# Designing a minibinder against a putative bacterial tRNA (cytidine(34)-2'-O)-methyltransferase

Target sequence: MLFNIVLVEPEIPANTGNIARTCSVTGCSLHLVKPLGFSIEDKYLKRAGLDYWNTLDINLYNNLDDFLAKTNPALLYYATTKAKRGFTEIAYPTGAYFVFGKETKGLPEMLLRKEQERCIRVPMGFQARSLNLSNTVAIVVYEAFRQHGFQGLS

Starting binder: SSLLEEVRKLGLIDSMLFVNLMVLFAEVKQGEVSVEKAIKVLRKLKKEYKNAKVRFGGETISFPEAMDRLIEALKEYGKEKEAEENQ

Predicted starting complex, target first:
């Protein structure tokens, strides 16, 4: 397993579900930082899903401080539209963590100011405001895999 | 196998229902949700989706039966935890 996807206080179930599929097919670990904007008591439409959940590793954290205390800061990269560096301008180590904020507000500003050198941006067109969270995650994950020759993928 | 491995046997299931089941079982392992509370949740799901079919390992079975298998995994976990605490 090469990479880790971290969702800090994710709000929209469809995004988390799509990201879980991306993690499952790539072998990435998924990390969820509470509070979550969805629960087991939500109603779900029955439909065909992914057959192969057996590789998906999900880790749960009480809050952002809990997550940060349990991870190596040298492996953390923070996705934000405000980053100076594009996501292709950094060489990602094996075991890198890609940290994404909540859909409505992104990551806490104090964290981003403190960690500016670890922030990465997905470039967008001049008039664009943002990408859907699940799309941004997929783009970053596959760049990380591209750097490593798509190891474990075929 | 571990509690989370039992949940991973589920297939052809809504992705968010799967994620929430994984979260529930992770909370049980963390001690934040009791085995008894988790069983209650699964019994509620069993009733809500009584007519659904899913994959479980290499089989296609009813959703209620899949929930029963997960309930048994929770019960076994509870017994193992009690045995470890008594040693």
């Amino acid at each position: 397993m090469l990479f880790n996807i971290v969702l800090v206080e994710p709000e929209i179930p469809a995004n988390t579900g799509n990201i879980a599929r991306t993690c499952s097919v790539t072998g990435c670990s998924l990390h969820l930082v509470k509070p979550l904007g969805f629960s087991i008591e939500d109603k779900y439409l029955k439909r065909a899903g992914l057959d192969y959940w057996n590789t998906l590793d999900i880790n749960l954290y009480n809050n952002l401080d809990d997550f940060l205390a349990k991870t190596n800061p040298a492996l953390l990269y923070y996705a934000t539209t405000k980053a100076k560096r594009g996501f292709t301008e950094i060489a990602y180590p094996t075991g890198a963590y890609f940290v994404f904020g909540k859909e409505t507000k992104g990551l806490p500003e104090m964290l981003l100011r403190k960690e500016q050198e670890r922030c990465i941006r997905v470039p967008m067109g001049f008039q664009a405001r943002s990408l859907n969270l699940s799309n941004t995650v997929a783009i970053v994950v596959y760049e990380a895999f591209r750097q490593h020759g798509f190891q474990g993928l075929s | 196998s571990s509690l989370l491995e039992e949940v991973r046997k589920l297939g052809l299931i809504d992705s968010m229902l799967f994620v929430n089941l994984m979260v529930l079982f992770a909370e049980v392992k963390q001690g934040e949700v009791s085995v008894e509370k988790a069983i209650k949740v699964l019994r509620k799901l069993k009733k809500e989706y009584k007519n659904a079919k899913v994959r479980f390992g290499g089989e296609t079975i009813s959703f209620p039966e899949a929930m029963d298998r997960l309930i048994e995994a929770l019960k076994e976990y509870g017994k193992e935890k009690e045995a470890e605490e008594n040693q």

All structures and changes in binding described here are computed, not measured.

## 1. N20->G and Q30->S

In the binder's second helix, N20 rests against target S39 and I40 and hydrogen-bonds to target Y44, while Q30 bonds to the backbone of target L60. Is this candidate a stronger or weaker binder than the starting design?

Prediction: weaker. No reliable bound structure emerges. Both swaps shorten hydrogen-bonding residues, and glycine can also loosen a helix. The starting design remains the incumbent.

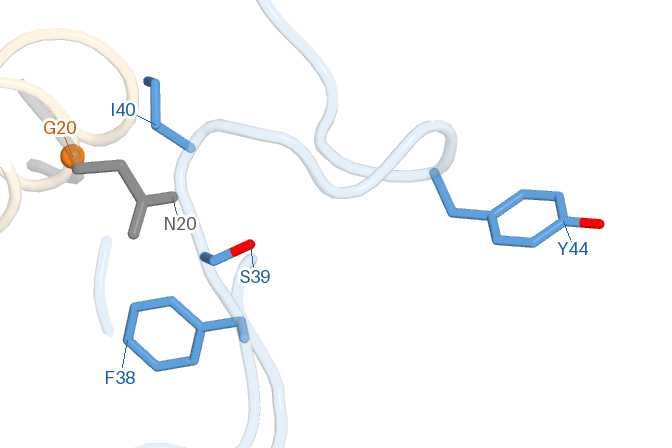
N20->G beside target F38, S39, I40 and Y44, with the old side chain gray, the new one orange and the target blue. Here and below, any dashes link polar atoms that lie close in one sampled model; the text counts only contacts that most of the models share.

## 2. G11->E and M22->R

Binder G11, in a loop, grazes target D51 and W53. M22, in helix 2, leans on target I58. What is the verdict on two new charges?

Prediction: highly detrimental. The binder's placement becomes uncertain. Arginine may suit greasy I58 poorly, or glutamate may be repelled by D51.

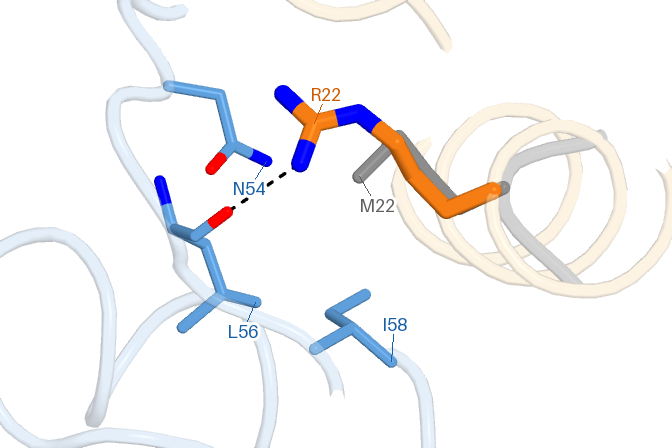
M22->R with target N54, L56 and I58.

## 3. V19->Q and N20->I

Binder V19, in helix 2, lightly touches target T16, A20, L32, F38 and I58; its neighbor N20 bonds to target Y44. Could these swaps cost the binder some grip?

Prediction: yes, the grip loosens sharply. No convincing complex forms. The likely trouble is a double mismatch: a polar amide faces a mostly nonpolar patch, while isoleucine cannot supply asparagine's hydrogen bond.

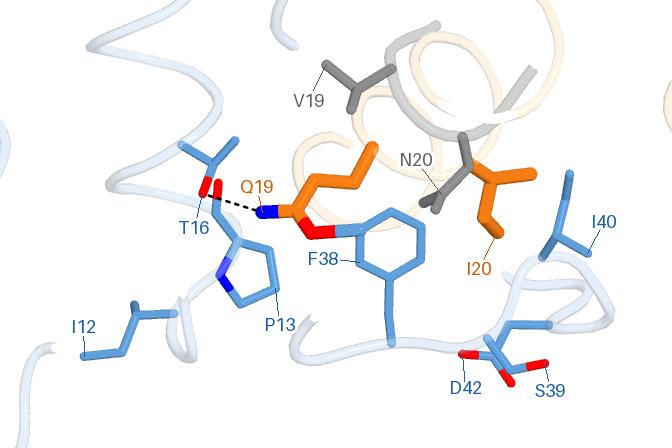
V19->Q and N20->I near target T16, F38, S39 and I40.

## 4. I13->W and S15->P

Binder loop residue I13 brushes target R47, G49, L50 and W53. S15, at the start of helix 2, sits against target G17 and W53. Do these swaps weaken the interaction?

Prediction: no, it tightens, and this candidate becomes the incumbent. W13 lies against target Y44 and K46 and hydrogen-bonds to the Y44 backbone. P15 keeps the G17 contact, and binder Y49 now reaches Y44 too. Tryptophan offers a broad surface, and proline may steady the helix's first turn; either could be responsible.

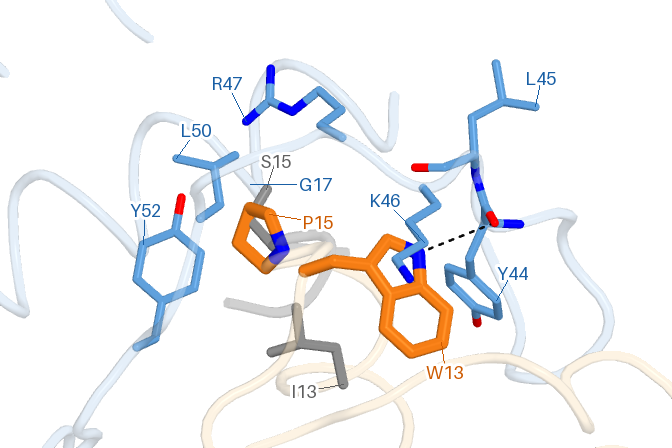
I13->W and S15->P among target G17, Y44, K46 and R47.

## 5. N20->L and Y49->F

In the incumbent, binder N20 bonds to target Y44 and the S39 backbone. Y49, in helix 3, contacts target Y44 and bonds to its backbone. Is the new candidate stronger or weaker?

Prediction: much weaker, with no dependable binding position. Both swaps roughly preserve size but remove polar groups, suggesting that shape alone is insufficient here.

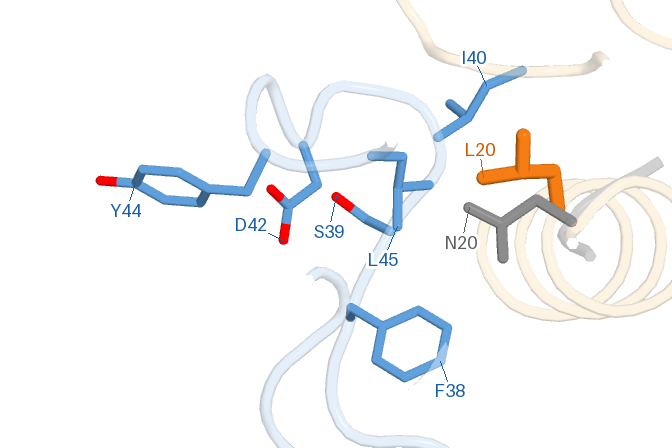
N20->L beside target S39, I40 and Y44.

## 6. M16->F and V23->N

Along binder helix 2, M16 nestles against target P13, T16, G17 and F38, and V23 meets target L36 and L60. What is the verdict?

Prediction: strongly detrimental. The candidate finds no clear seat on the target. A rigid ring may not fit where methionine bends, and asparagine is a poor chemical partner for two leucines.

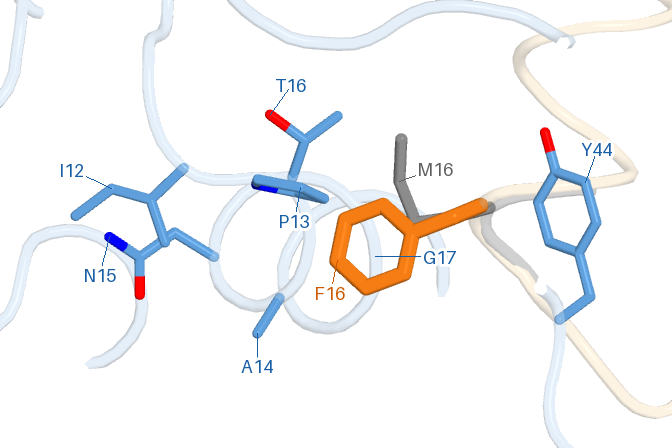
M16->F overlaid on the incumbent's pose, near target P13, T16 and G17.

## 7. M16->F and N20->E

Binder M16 adjoins target P13 and F38, one helical turn from N20 and its bonds to target S39 and Y44. Could this pair reduce the grip?

Prediction: yes, severely, leaving the binding position unresolved. Glutamate is longer than asparagine and lacks its hydrogen-bond donor. M16->F appears in both this loss and the previous one, but its own share is unknown.

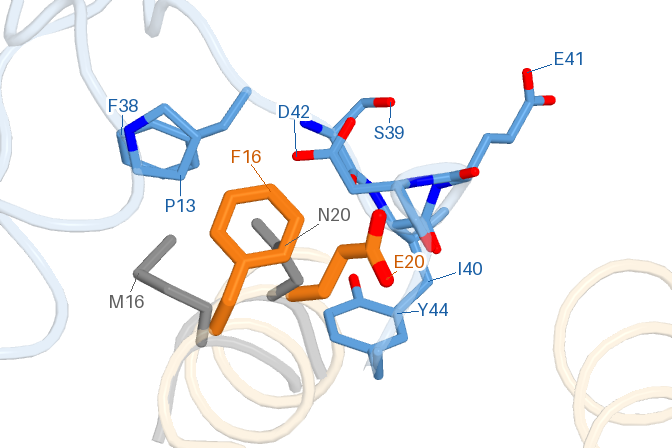
M16->F and N20->E overlaid on the incumbent's pose, with target P13, F38, S39 and Y44.

## 8. L17->F and L45->F

Binder L17, in helix 2, touches target Y44; L45, in helix 3, touches target I40. Do larger rings weaken the interaction?

Prediction: yes, it weakens. F17 retains Y44, and F45 reaches both I40 and Y44. However, binder W13 loses its hold on Y44, and binder E48 loses a salt bridge to target K43. The added bulk may displace neighboring contacts.

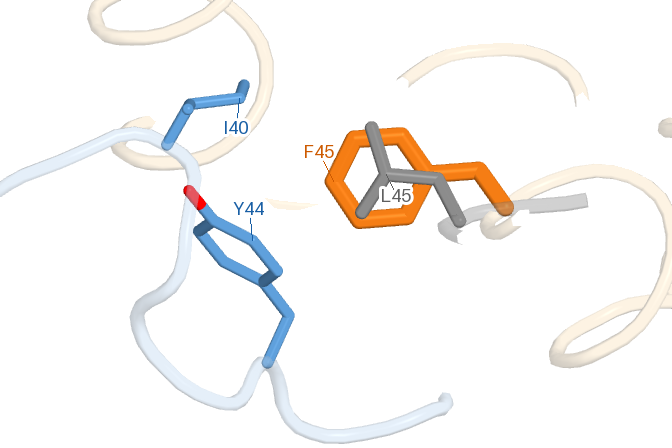
L45->F with target I40 and Y44.

## 9. D14->F and N20->Y

Binder D14, in the loop before helix 2, lies against target Y44, which N20 hydrogen-bonds. Is a candidate with aromatics at both positions stronger or weaker?

Prediction: far weaker. No trustworthy complex is found. Tyrosine's hydroxyl probably sits too far out to replace the short amide, and losing aspartate may unsettle the helix's start.

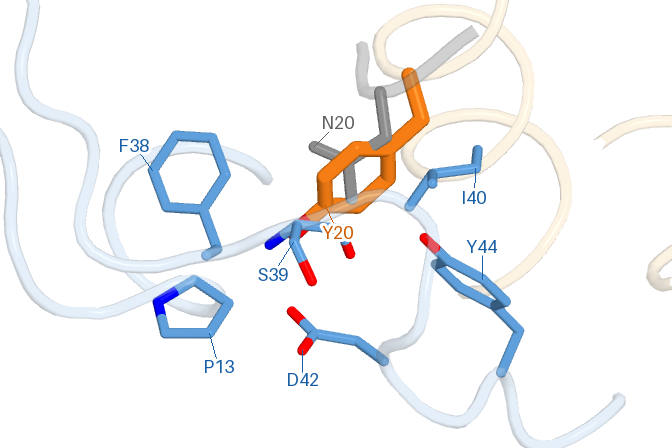
N20->Y overlaid on the incumbent's pose, near target S39, I40 and Y44.

## 10. M16->V and N20->F

Binder M16 spans target P13, T16, G17 and F38, while N20 bonds to target S39 and Y44. What is the verdict on shrinking one and enlarging the other?

Prediction: very detrimental, with the docking left uncertain. Valine may lack methionine's reach and flexibility, and phenylalanine cannot make the amide's bonds.

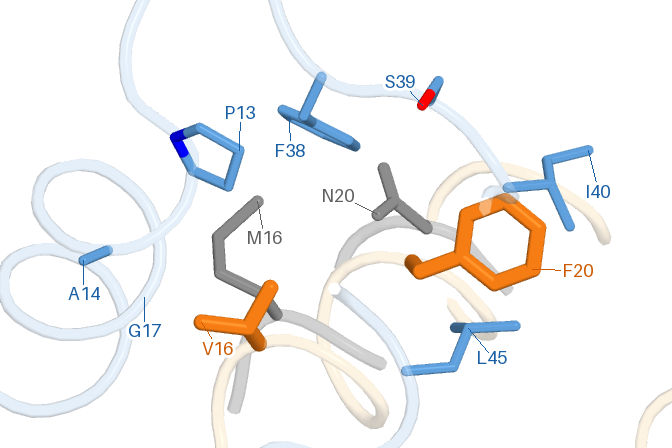
M16->V and N20->F with target P13, G17, F38, S39 and I40.

## 11. L10->M and Y49->V

Binder loop residue L10 only skims target N54. Y49 both rests on target Y44 and bonds to its backbone. Could these swaps cost some grip?

Prediction: yes, a great deal. The complex cannot be placed with confidence. L10->M is chemically mild, so suspicion falls on Y49->V, which, like Y49->F, discards the hydroxyl.

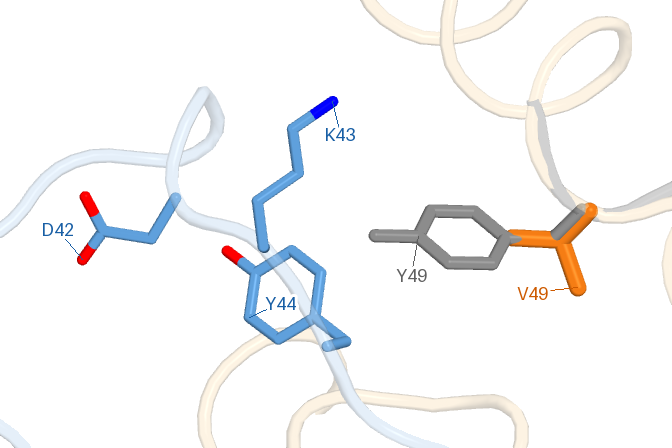
Y49->V overlaid on the incumbent's pose, beside target D42, K43 and Y44.

## 12. L12->N and A26->I

Binder L12, in the loop, makes glancing contact with target L50, D51 and Y52. A26, in helix 2, meets target L60. Does this pair weaken the interaction?

Prediction: no, it tightens, giving a new incumbent. N12 forms a backbone-to-backbone hydrogen bond with target L50 and touches target W53, while I26 covers target I58 as well as L60. A better-seated loop and fuller hydrophobic packing may outweigh the losses: binder W13 lets go of target Y44, and Q30 drops its bond to L60.

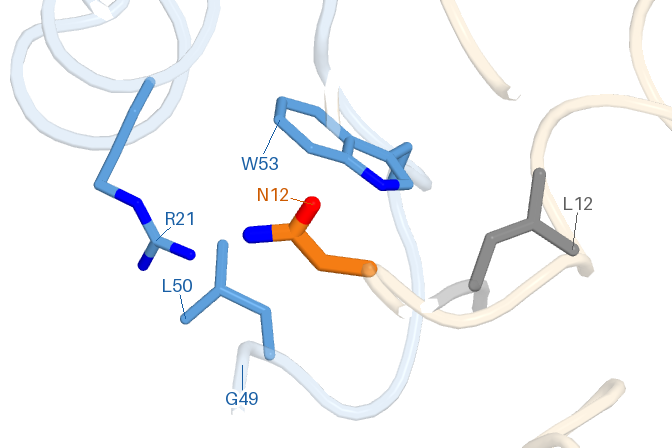
L12->N with target R21, G49, L50 and W53.

## 13. N20->H and M22->A

Binder N20 still bonds to target S39 and Y44, and M22 leans on target I58. Is this candidate stronger or weaker than the incumbent?

Prediction: much weaker. H20 bonds to the backbones of target S39 and I40 and touches F38, but misses Y44, as binder L17 and Y49 now do. A22 hardly reaches I58. Binder D14 gains target K46, apparently too little to offset losses on both patches.

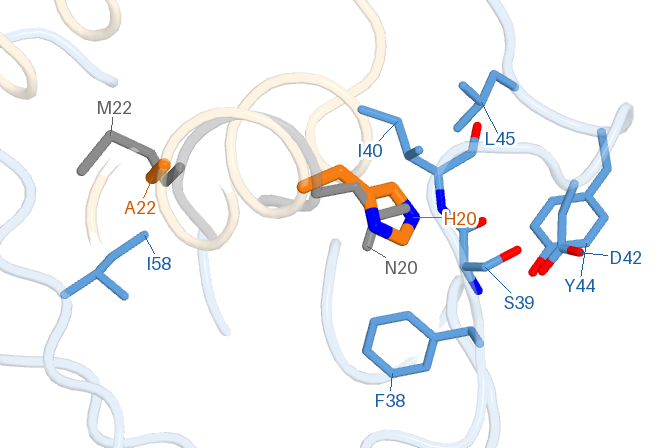
N20->H and M22->A with target S39, I40, Y44 and I58.

## 14. F18->I and E48->K

Binder F18, in helix 2, contacts target W53, L56 and I58. E48, in helix 3, forms a salt bridge with target K43. What is the verdict?

Prediction: beneficial, and the candidate becomes the incumbent. I18 keeps only W53, and K48 merely brushes target E41, D42 and K43, so local contacts do not explain the gain. It may come from the binder's loop, where N12 adds bonds to the backbones of target R47 and G49, and W13 regains target Y44.

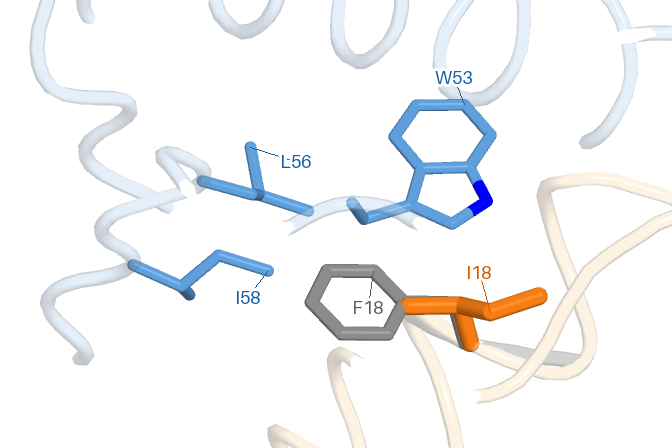
F18->I beside target W53, L56 and I58.

## 15. I18->F and N20->F

Binder I18 touches target W53, and N20 bonds to target S39 and Y44. Could two phenylalanines cost the binder some grip?

Prediction: yes, the grip loosens greatly. F18 recovers target L56, and F20 lies against target F38 and I40 without hydrogen bonds. Binder N12 loses target G49, L21 loses I40, and M22 loses L56. Since earlier incumbents accommodate F18, N20->F is the likelier cause.

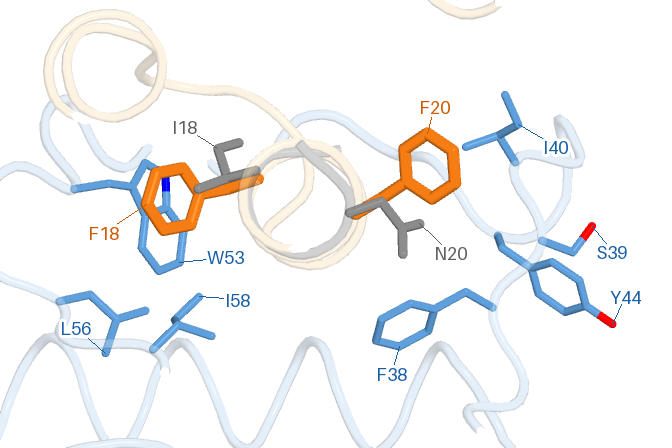
I18->F and N20->F with target F38, I40, Y44, W53 and L56.

## What this target wants

The best design is candidate 14, carrying L12->N, I13->W, S15->P, F18->I, A26->I and E48->K. It is predicted to bind far better than the start, with a confidently modelled interface.

Final binder: SSLLEEVRKLGNWDPMLIVNLMVLFIEVKQGEVSVEKAIKVLRKLKKKYKNAKVRFGGETISFPEAMDRLIEALKEYGKEKEAEENQ

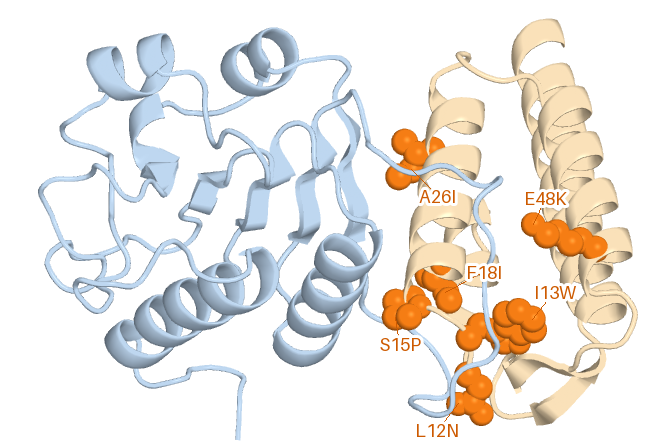
The final complex, with the target pale blue, the binder pale orange and the changed side chains as orange spheres.

The predictions favor a largely hydrophobic face on binder helix 2: flexible M16 against target P13 and F38, L21 against I40, and V19, M22, V23 and I26 along the target's L36, L56, I58 and L60. At the edges, binder E27 and R55 form salt bridges with target K34 and D51.

They also favor a short amide at binder position 20, bonding to target S39 and Y44. Every candidate replacing N20 fares worse, although each carries a second swap. Around target Y44, the favored arrangement includes W13, L17 and the hydroxyl-bearing Y49. The binder's loop does best with N12 bonding to the backbones of target R47, G49 and L50, and P15 opening the helix.

Because all swaps come in pairs, individual preferences remain inferences. With that caveat, the predictions argue against replacing M16, N20 or Y49, putting polar or charged groups on the hydrophobic face, and crowding target Y44 with rings at binder positions 17 and 45.